User: The target is a protein annotated as dihydroorotate dehydrogenase, from an unclassified alphaproteobacterium, and the binder is a nanobody.

Target, possibly a single domain: MPDNPQDKENVVLVYTTFPDSTSAKQVGGELVGQGIAACVNILPGMVSLYCWQGVPETGEEVVMIIKTRAGRVDDLVREVERRHPYETPAILTFAANGGSQAYIDWIRQMTSPKER

Starting nanobody: QVQLVESGGGSVQAGGSLRLSCVASGDTSSVKLFGWFRQAPGKEREGVAALIPEFGSTYYADSVKGRFTVSLDNAKNTVYLQMNSLKPEDTALYYCAAATTVYRPLLDPRNYDYWGQGTQVTVSA

Where is the site?

Reply: It spans the target's helical Ser23, Gln26 and Val27, strand residues Tyr50, Trp52, Glu57 and Glu61, and loops carrying Pro19, Asp20 and Pro85 to Glu87. Numbering is sequential along each chain, not an antibody scheme. All structures and binding effects here are predicted rather than measured. Each mutant is made from, and compared with, the parent, the best design so far.

User: What is your estimate of how S57V+R104H affects binding?

Reply: It weakens it greatly, by this estimate. In the parent, CDR2's Ser57 hydrogen-bonds to target Asp20, while CDR3's Arg104 lies against target Tyr50 and Tyr86, hydrogen-bonds to Ser48 and forms a salt bridge with Glu61. Valine lacks the hydroxyl and histidine lacks the reach, but with no reliable pose for the mutant, neither can be singled out.

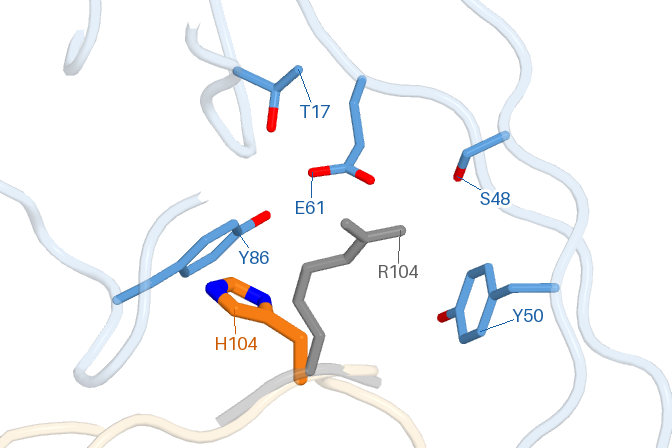
R104H laid onto the parent's pose near target Ser48, Tyr50, Glu61 and Tyr86, with the old side chain gray, the new one orange and target residues blue. Throughout, dashed lines are the polar contacts of just the one model drawn; the text goes by what most predictions agree on, which may be fewer bonds.

User: Predict which way S57A+V102P shifts affinity.

Reply: Downward; affinity likely drops sharply, and the pose is uncertain. CDR3's Val102 rests on target Pro85 and Tyr86 and makes a backbone hydrogen bond with Glu87. Proline has no amide hydrogen and constrains the loop, so it may disrupt that pairing, although Ser57 also loses its hydroxyl.

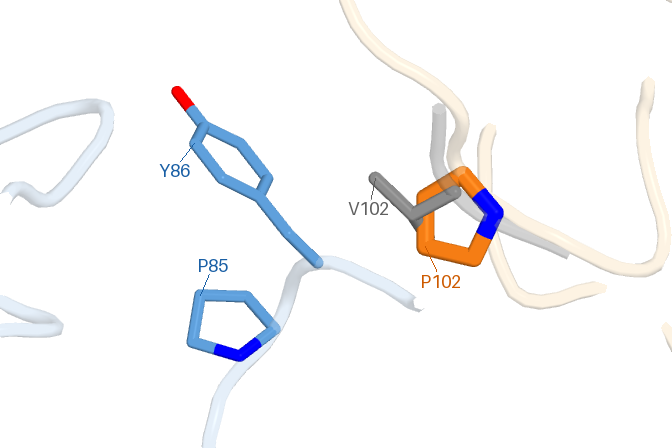
V102P laid onto the parent's pose beside target Pro85 and Tyr86.

User: Briefly: T101K and binding?

Reply: A large predicted improvement. CDR3's Thr101 only grazes target Glu87, whereas lysine packs against it. Greater length and a positive charge plausibly suit this acidic neighbor, though no salt bridge appears. This becomes the parent.

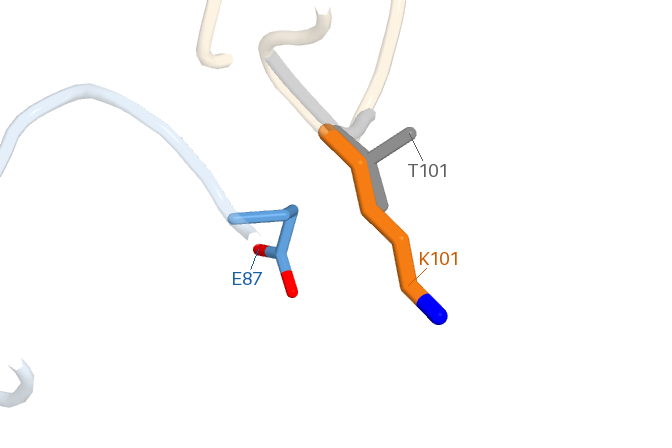
T101K beside target Glu87.

User: Does Y103N strengthen, weaken or preserve binding?

Reply: It weakens it substantially, by this estimate. CDR3's Tyr103 packs against target Glu87; asparagine instead hydrogen-bonds to the target's Thr88 backbone. New contacts form elsewhere, but binder Tyr59 and Lys65 lose their bonds to target Glu60. A small amide seems a poor replacement for the ring's broad surface.

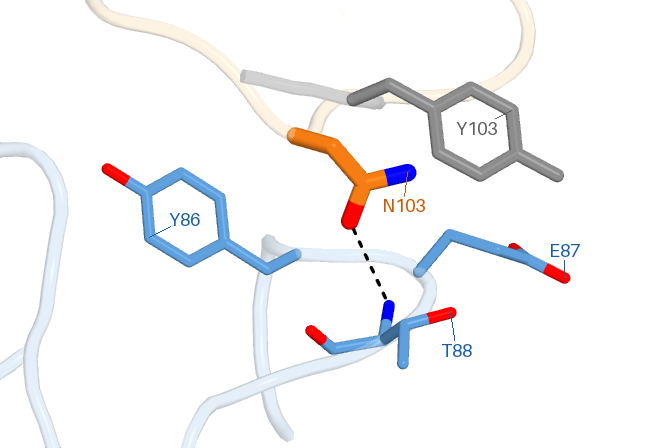
Y103N near target Tyr86, Glu87 and Thr88.

User: Which direction does affinity take with D108A?

Reply: Upward; it likely rises. CDR3's Asp108 hydrogen-bonds to target Trp52 but sits near the like-charged target Glu57. Alanine makes no lasting contact, and binder Arg110 gains a salt bridge to that glutamate. Relieving the repulsion probably outweighs the lost hydrogen bond. The parent now carries T101K+D108A.

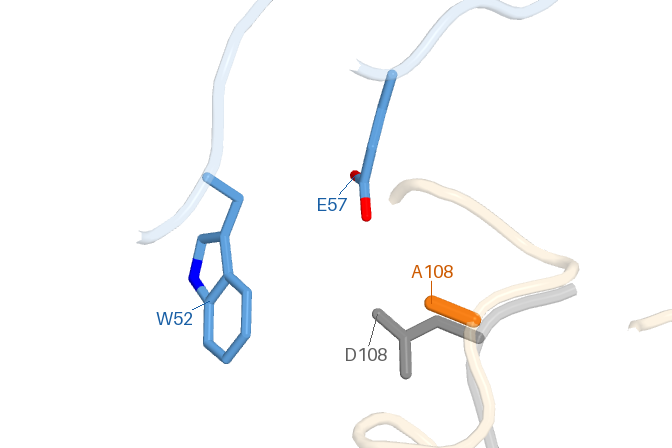
D108A near target Trp52 and Glu57.

User: And K101R?

Reply: No real effect is predicted. Arginine packs against target Glu87 as lysine does, suggesting that either long, basic side chain serves. The parent keeps lysine.

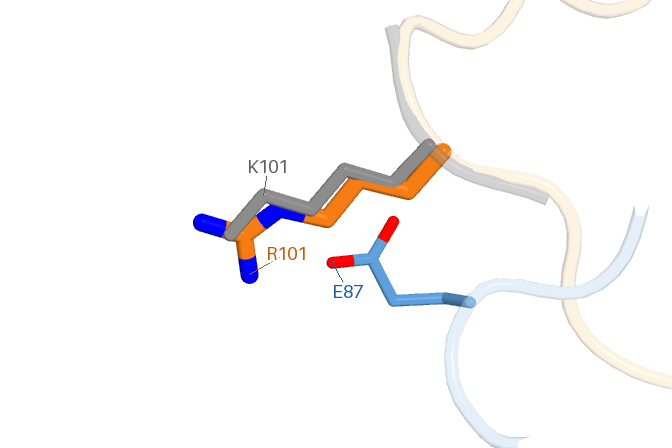
K101R beside target Glu87.

User: Your best estimate for S57Y+R104Q?

Reply: Much weaker binding, by this estimate. Binder Tyr57 trades serine's hydrogen bond to target Asp20 for one to the Pro19 backbone, and packs on both residues. Binder Gln104 hydrogen-bonds to target Tyr86 and touches Glu61, but cannot form a salt bridge. Binder Phe55 also leaves target Val27. The bulk, the lost charge or both could be responsible.

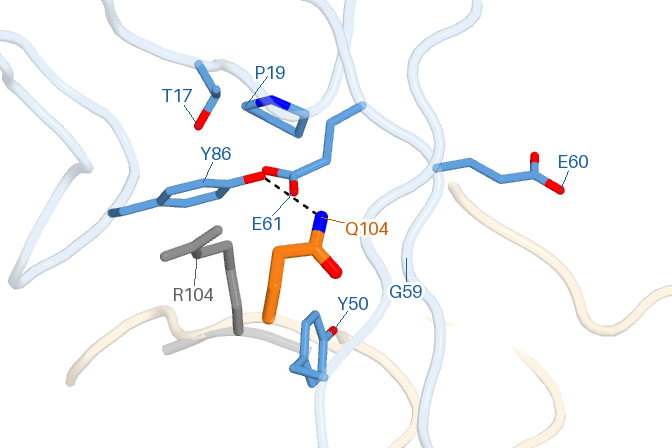
R104Q among target Tyr50, Glu60, Glu61 and Tyr86.

User: Predict the shift for S57E.

Reply: Downward; affinity likely falls steeply. A hydrogen-bond donor beside target Asp20 becomes a longer, negative side chain. Repulsion may contribute in this parent, but no dependable pose shows what happens.

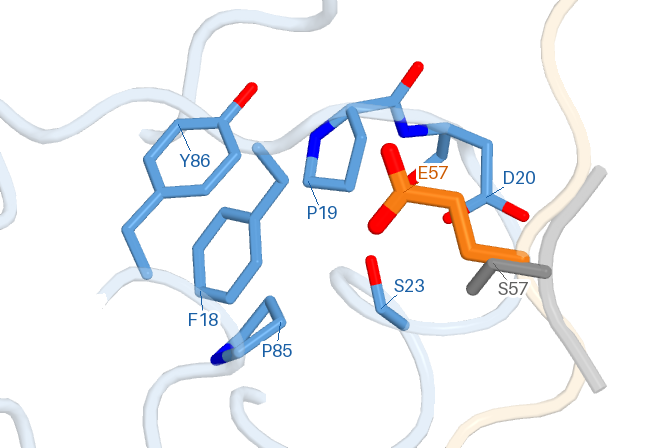
S57E laid onto the parent's pose near target Pro19, Asp20 and Ser23.

User: Briefly: Y59K?

Reply: Essentially no predicted effect, so the parent stays. CDR2's Tyr59 hydrogen-bonds to the target's Glu60 backbone; lysine keeps that bond and adds one to the Pro19 backbone. The ring appears dispensable, and the extra bond brings no evident gain.

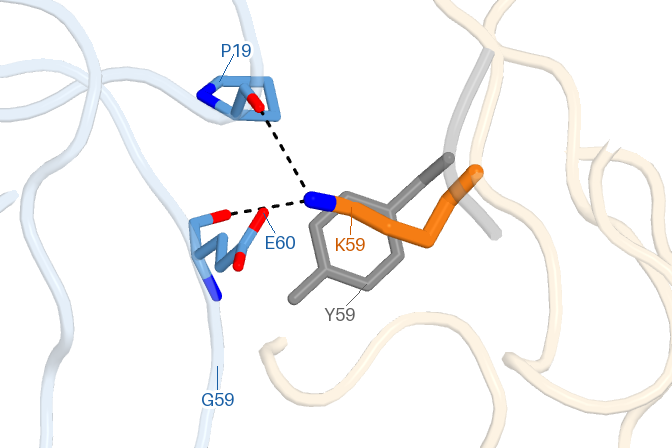
Y59K near target Pro19, Gly59 and Glu60.

User: How would you estimate L106Y affects binding?

Reply: It weakens it greatly, by this estimate. CDR3's Leu106 just brushes target Pro19 and Tyr86. A larger, rigid ring may not fit there, though the mutant's pose is too uncertain to confirm crowding.

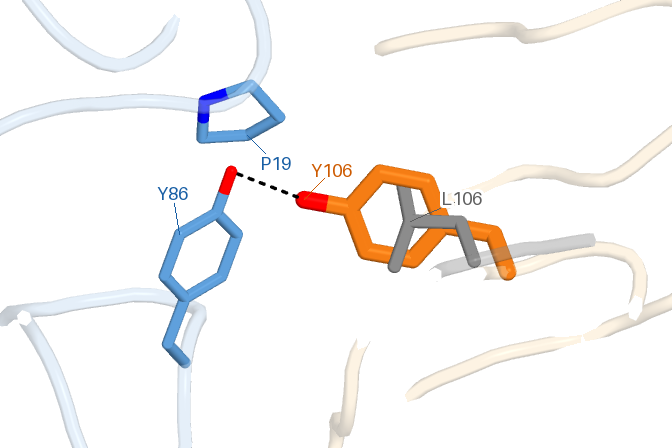
L106Y near target Pro19 and Tyr86.

User: Which way does Y59L+P105N move affinity?

Reply: Upward; it likely rises. Binder Leu59 gives up the hydrogen bond to target Glu60 and only skims Pro19, while CDR3's Asn105 touches target Tyr50 and Glu57 more lightly than proline does. Binder Arg104 also loses its salt bridge to target Glu61.

The gains lie elsewhere: binder Tyr103, Leu106 and Arg110 now pack against target Trp52, Pro19 and Val55, respectively. Removing proline may let CDR3 settle differently, but the two mutations cannot be separated. Both join the parent.

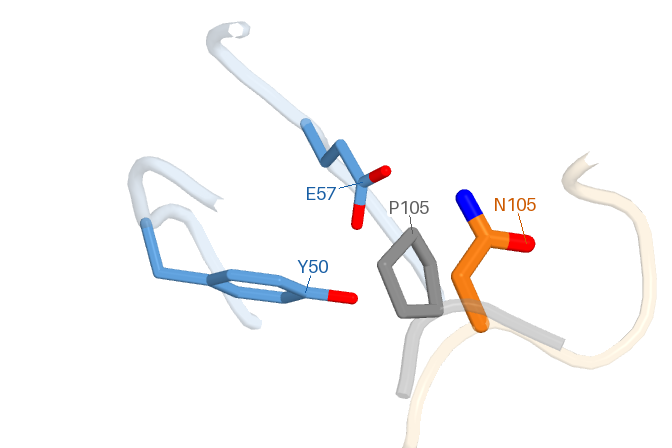
P105N near target Tyr50 and Glu57.

User: I52W and binding?

Reply: It is predicted to impair it severely. CDR2's Ile52 hardly reaches target Pro19 and Pro85, and tryptophan packs against both. The added contact does not explain the loss; perhaps the bulk strains the surrounding loops.

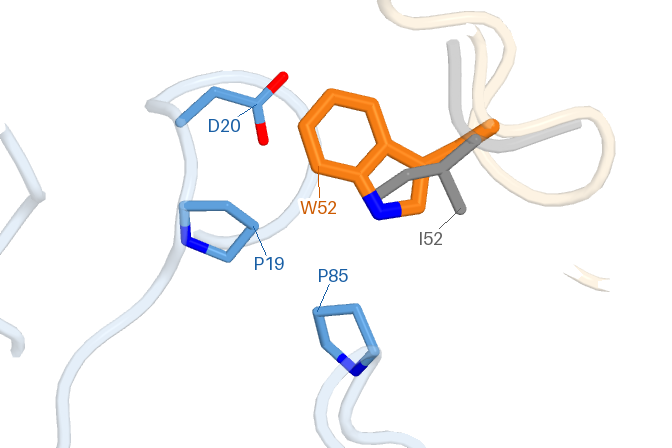
I52W near target Pro19, Asp20 and Pro85.

User: Does K101Y+Y103W strengthen, weaken or preserve binding?

Reply: It weakens it considerably, by this estimate. Binder Tyr101 still packs on target Glu87 but lacks the positive charge. Binder Trp103 keeps target Trp52 and loses Glu87, while binder Arg104 moves from target Glu61 to the Thr88 backbone. Either mutation may unsettle the fit around Glu87.

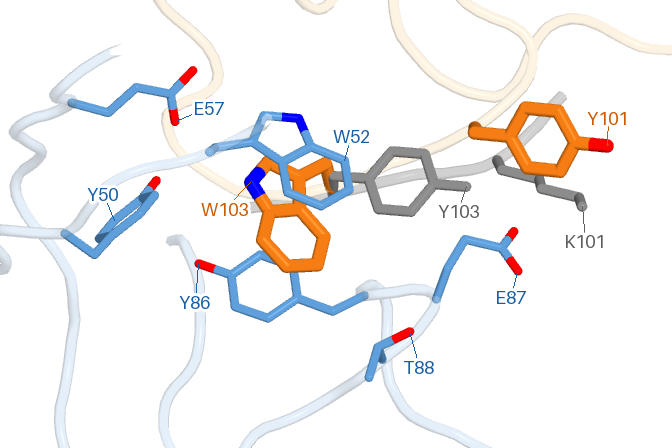
K101Y+Y103W near target Trp52, Tyr86, Glu87 and Thr88.

User: Predict the direction for L106I.

Reply: Neither direction; affinity is likely about unchanged. Isoleucine touches target Pro19 more lightly, and binder Asn111 loses its hydrogen bond to target Trp52. An aliphatic side chain of the same size seems tolerated. Leucine stays.

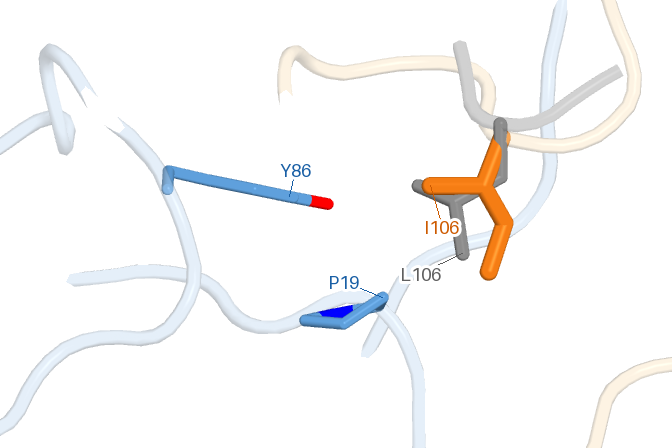
L106I near target Pro19 and Tyr86.

User: Briefly: R104I+R110K?

Reply: A large predicted impairment. Binder Ile104 packs against target Tyr50, Glu61 and Tyr86 as arginine does, but leaves that glutamate without a neighboring positive charge. Binder Lys110 keeps the salt bridge to target Glu57 but loses the packing on it and on Val55. Binder Leu106 also slips off target Pro19. Either arginine could matter.

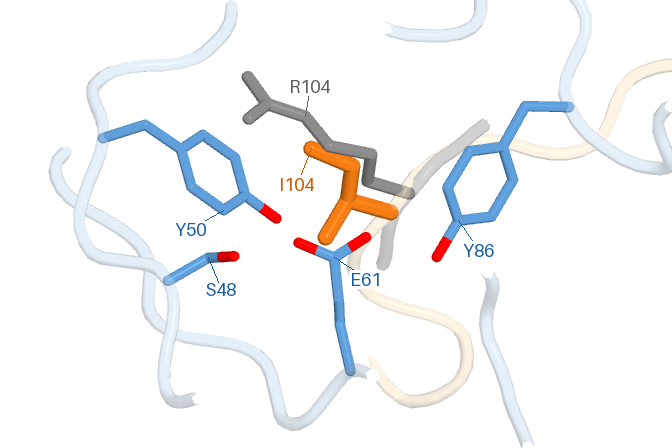
R104I among target Ser48, Tyr50, Glu61 and Tyr86.

User: What is your estimate for S57E on the current parent?

Reply: It preserves binding, by this estimate. Where serine hydrogen-bonds to target Asp20, glutamate bonds to the backbone of Asp20, Thr22 and Ser23 and to the Ser23 side chain. These bonds may offset the repulsion from Asp20. The same mutation fares far worse before Y59L+P105N, so its effect apparently depends on the surrounding residues. Serine stays.

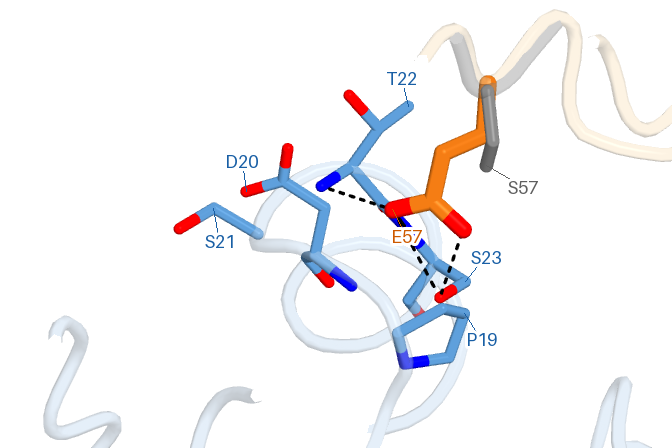
S57E near target Asp20, Thr22 and Ser23.

User: Which design is best overall?

Reply: The one carrying Y59L+T101K+P105N+D108A, with a confidently modelled interface and much stronger predicted binding than the start.

Its sequence: QVQLVESGGGSVQAGGSLRLSCVASGDTSSVKLFGWFRQAPGKEREGVAALIPEFGSTLYADSVKGRFTVSLDNAKNTVYLQMNSLKPEDTALYYCAAATKVYRNLLAPRNYDYWGQGTQVTVSA

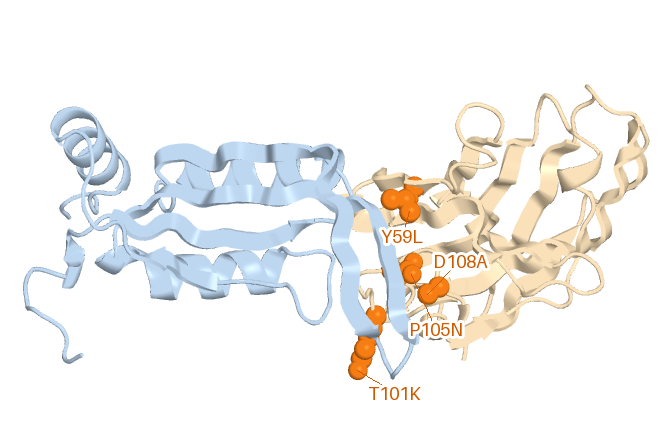
The final complex, with the target pale blue, the binder pale orange and side chains that differ from the start as orange spheres.

User: What does this target want from a binder?

Reply: The predictions favor an interface carried mainly by CDR3. Binder position 101 suits lysine or arginine against target Glu87. Val102 covers target Pro85 and Tyr86 and pairs with the Glu87 backbone, Tyr103 spans target Trp52 and Glu87, and a medium aliphatic residue at 106 meets target Pro19. Arg104 lies by target Tyr50, Glu61 and Tyr86, and Arg110 pairs with target Glu57; both look worth keeping, though neither is changed alone.

In CDR2, Phe55, never varied, covers the target's helix and Pro85, and Ser57 supplies a hydroxyl to target Asp20. Leu59 and Asn105 are favored as a pair.

The predictions disfavor an acid at binder position 108, large aromatics at 52 or 106, asparagine at 103 and, less certainly, proline at 102. Glutamate at 57 is tolerated in only one of the two backgrounds. Extra contacts alone do not reliably improve predicted binding.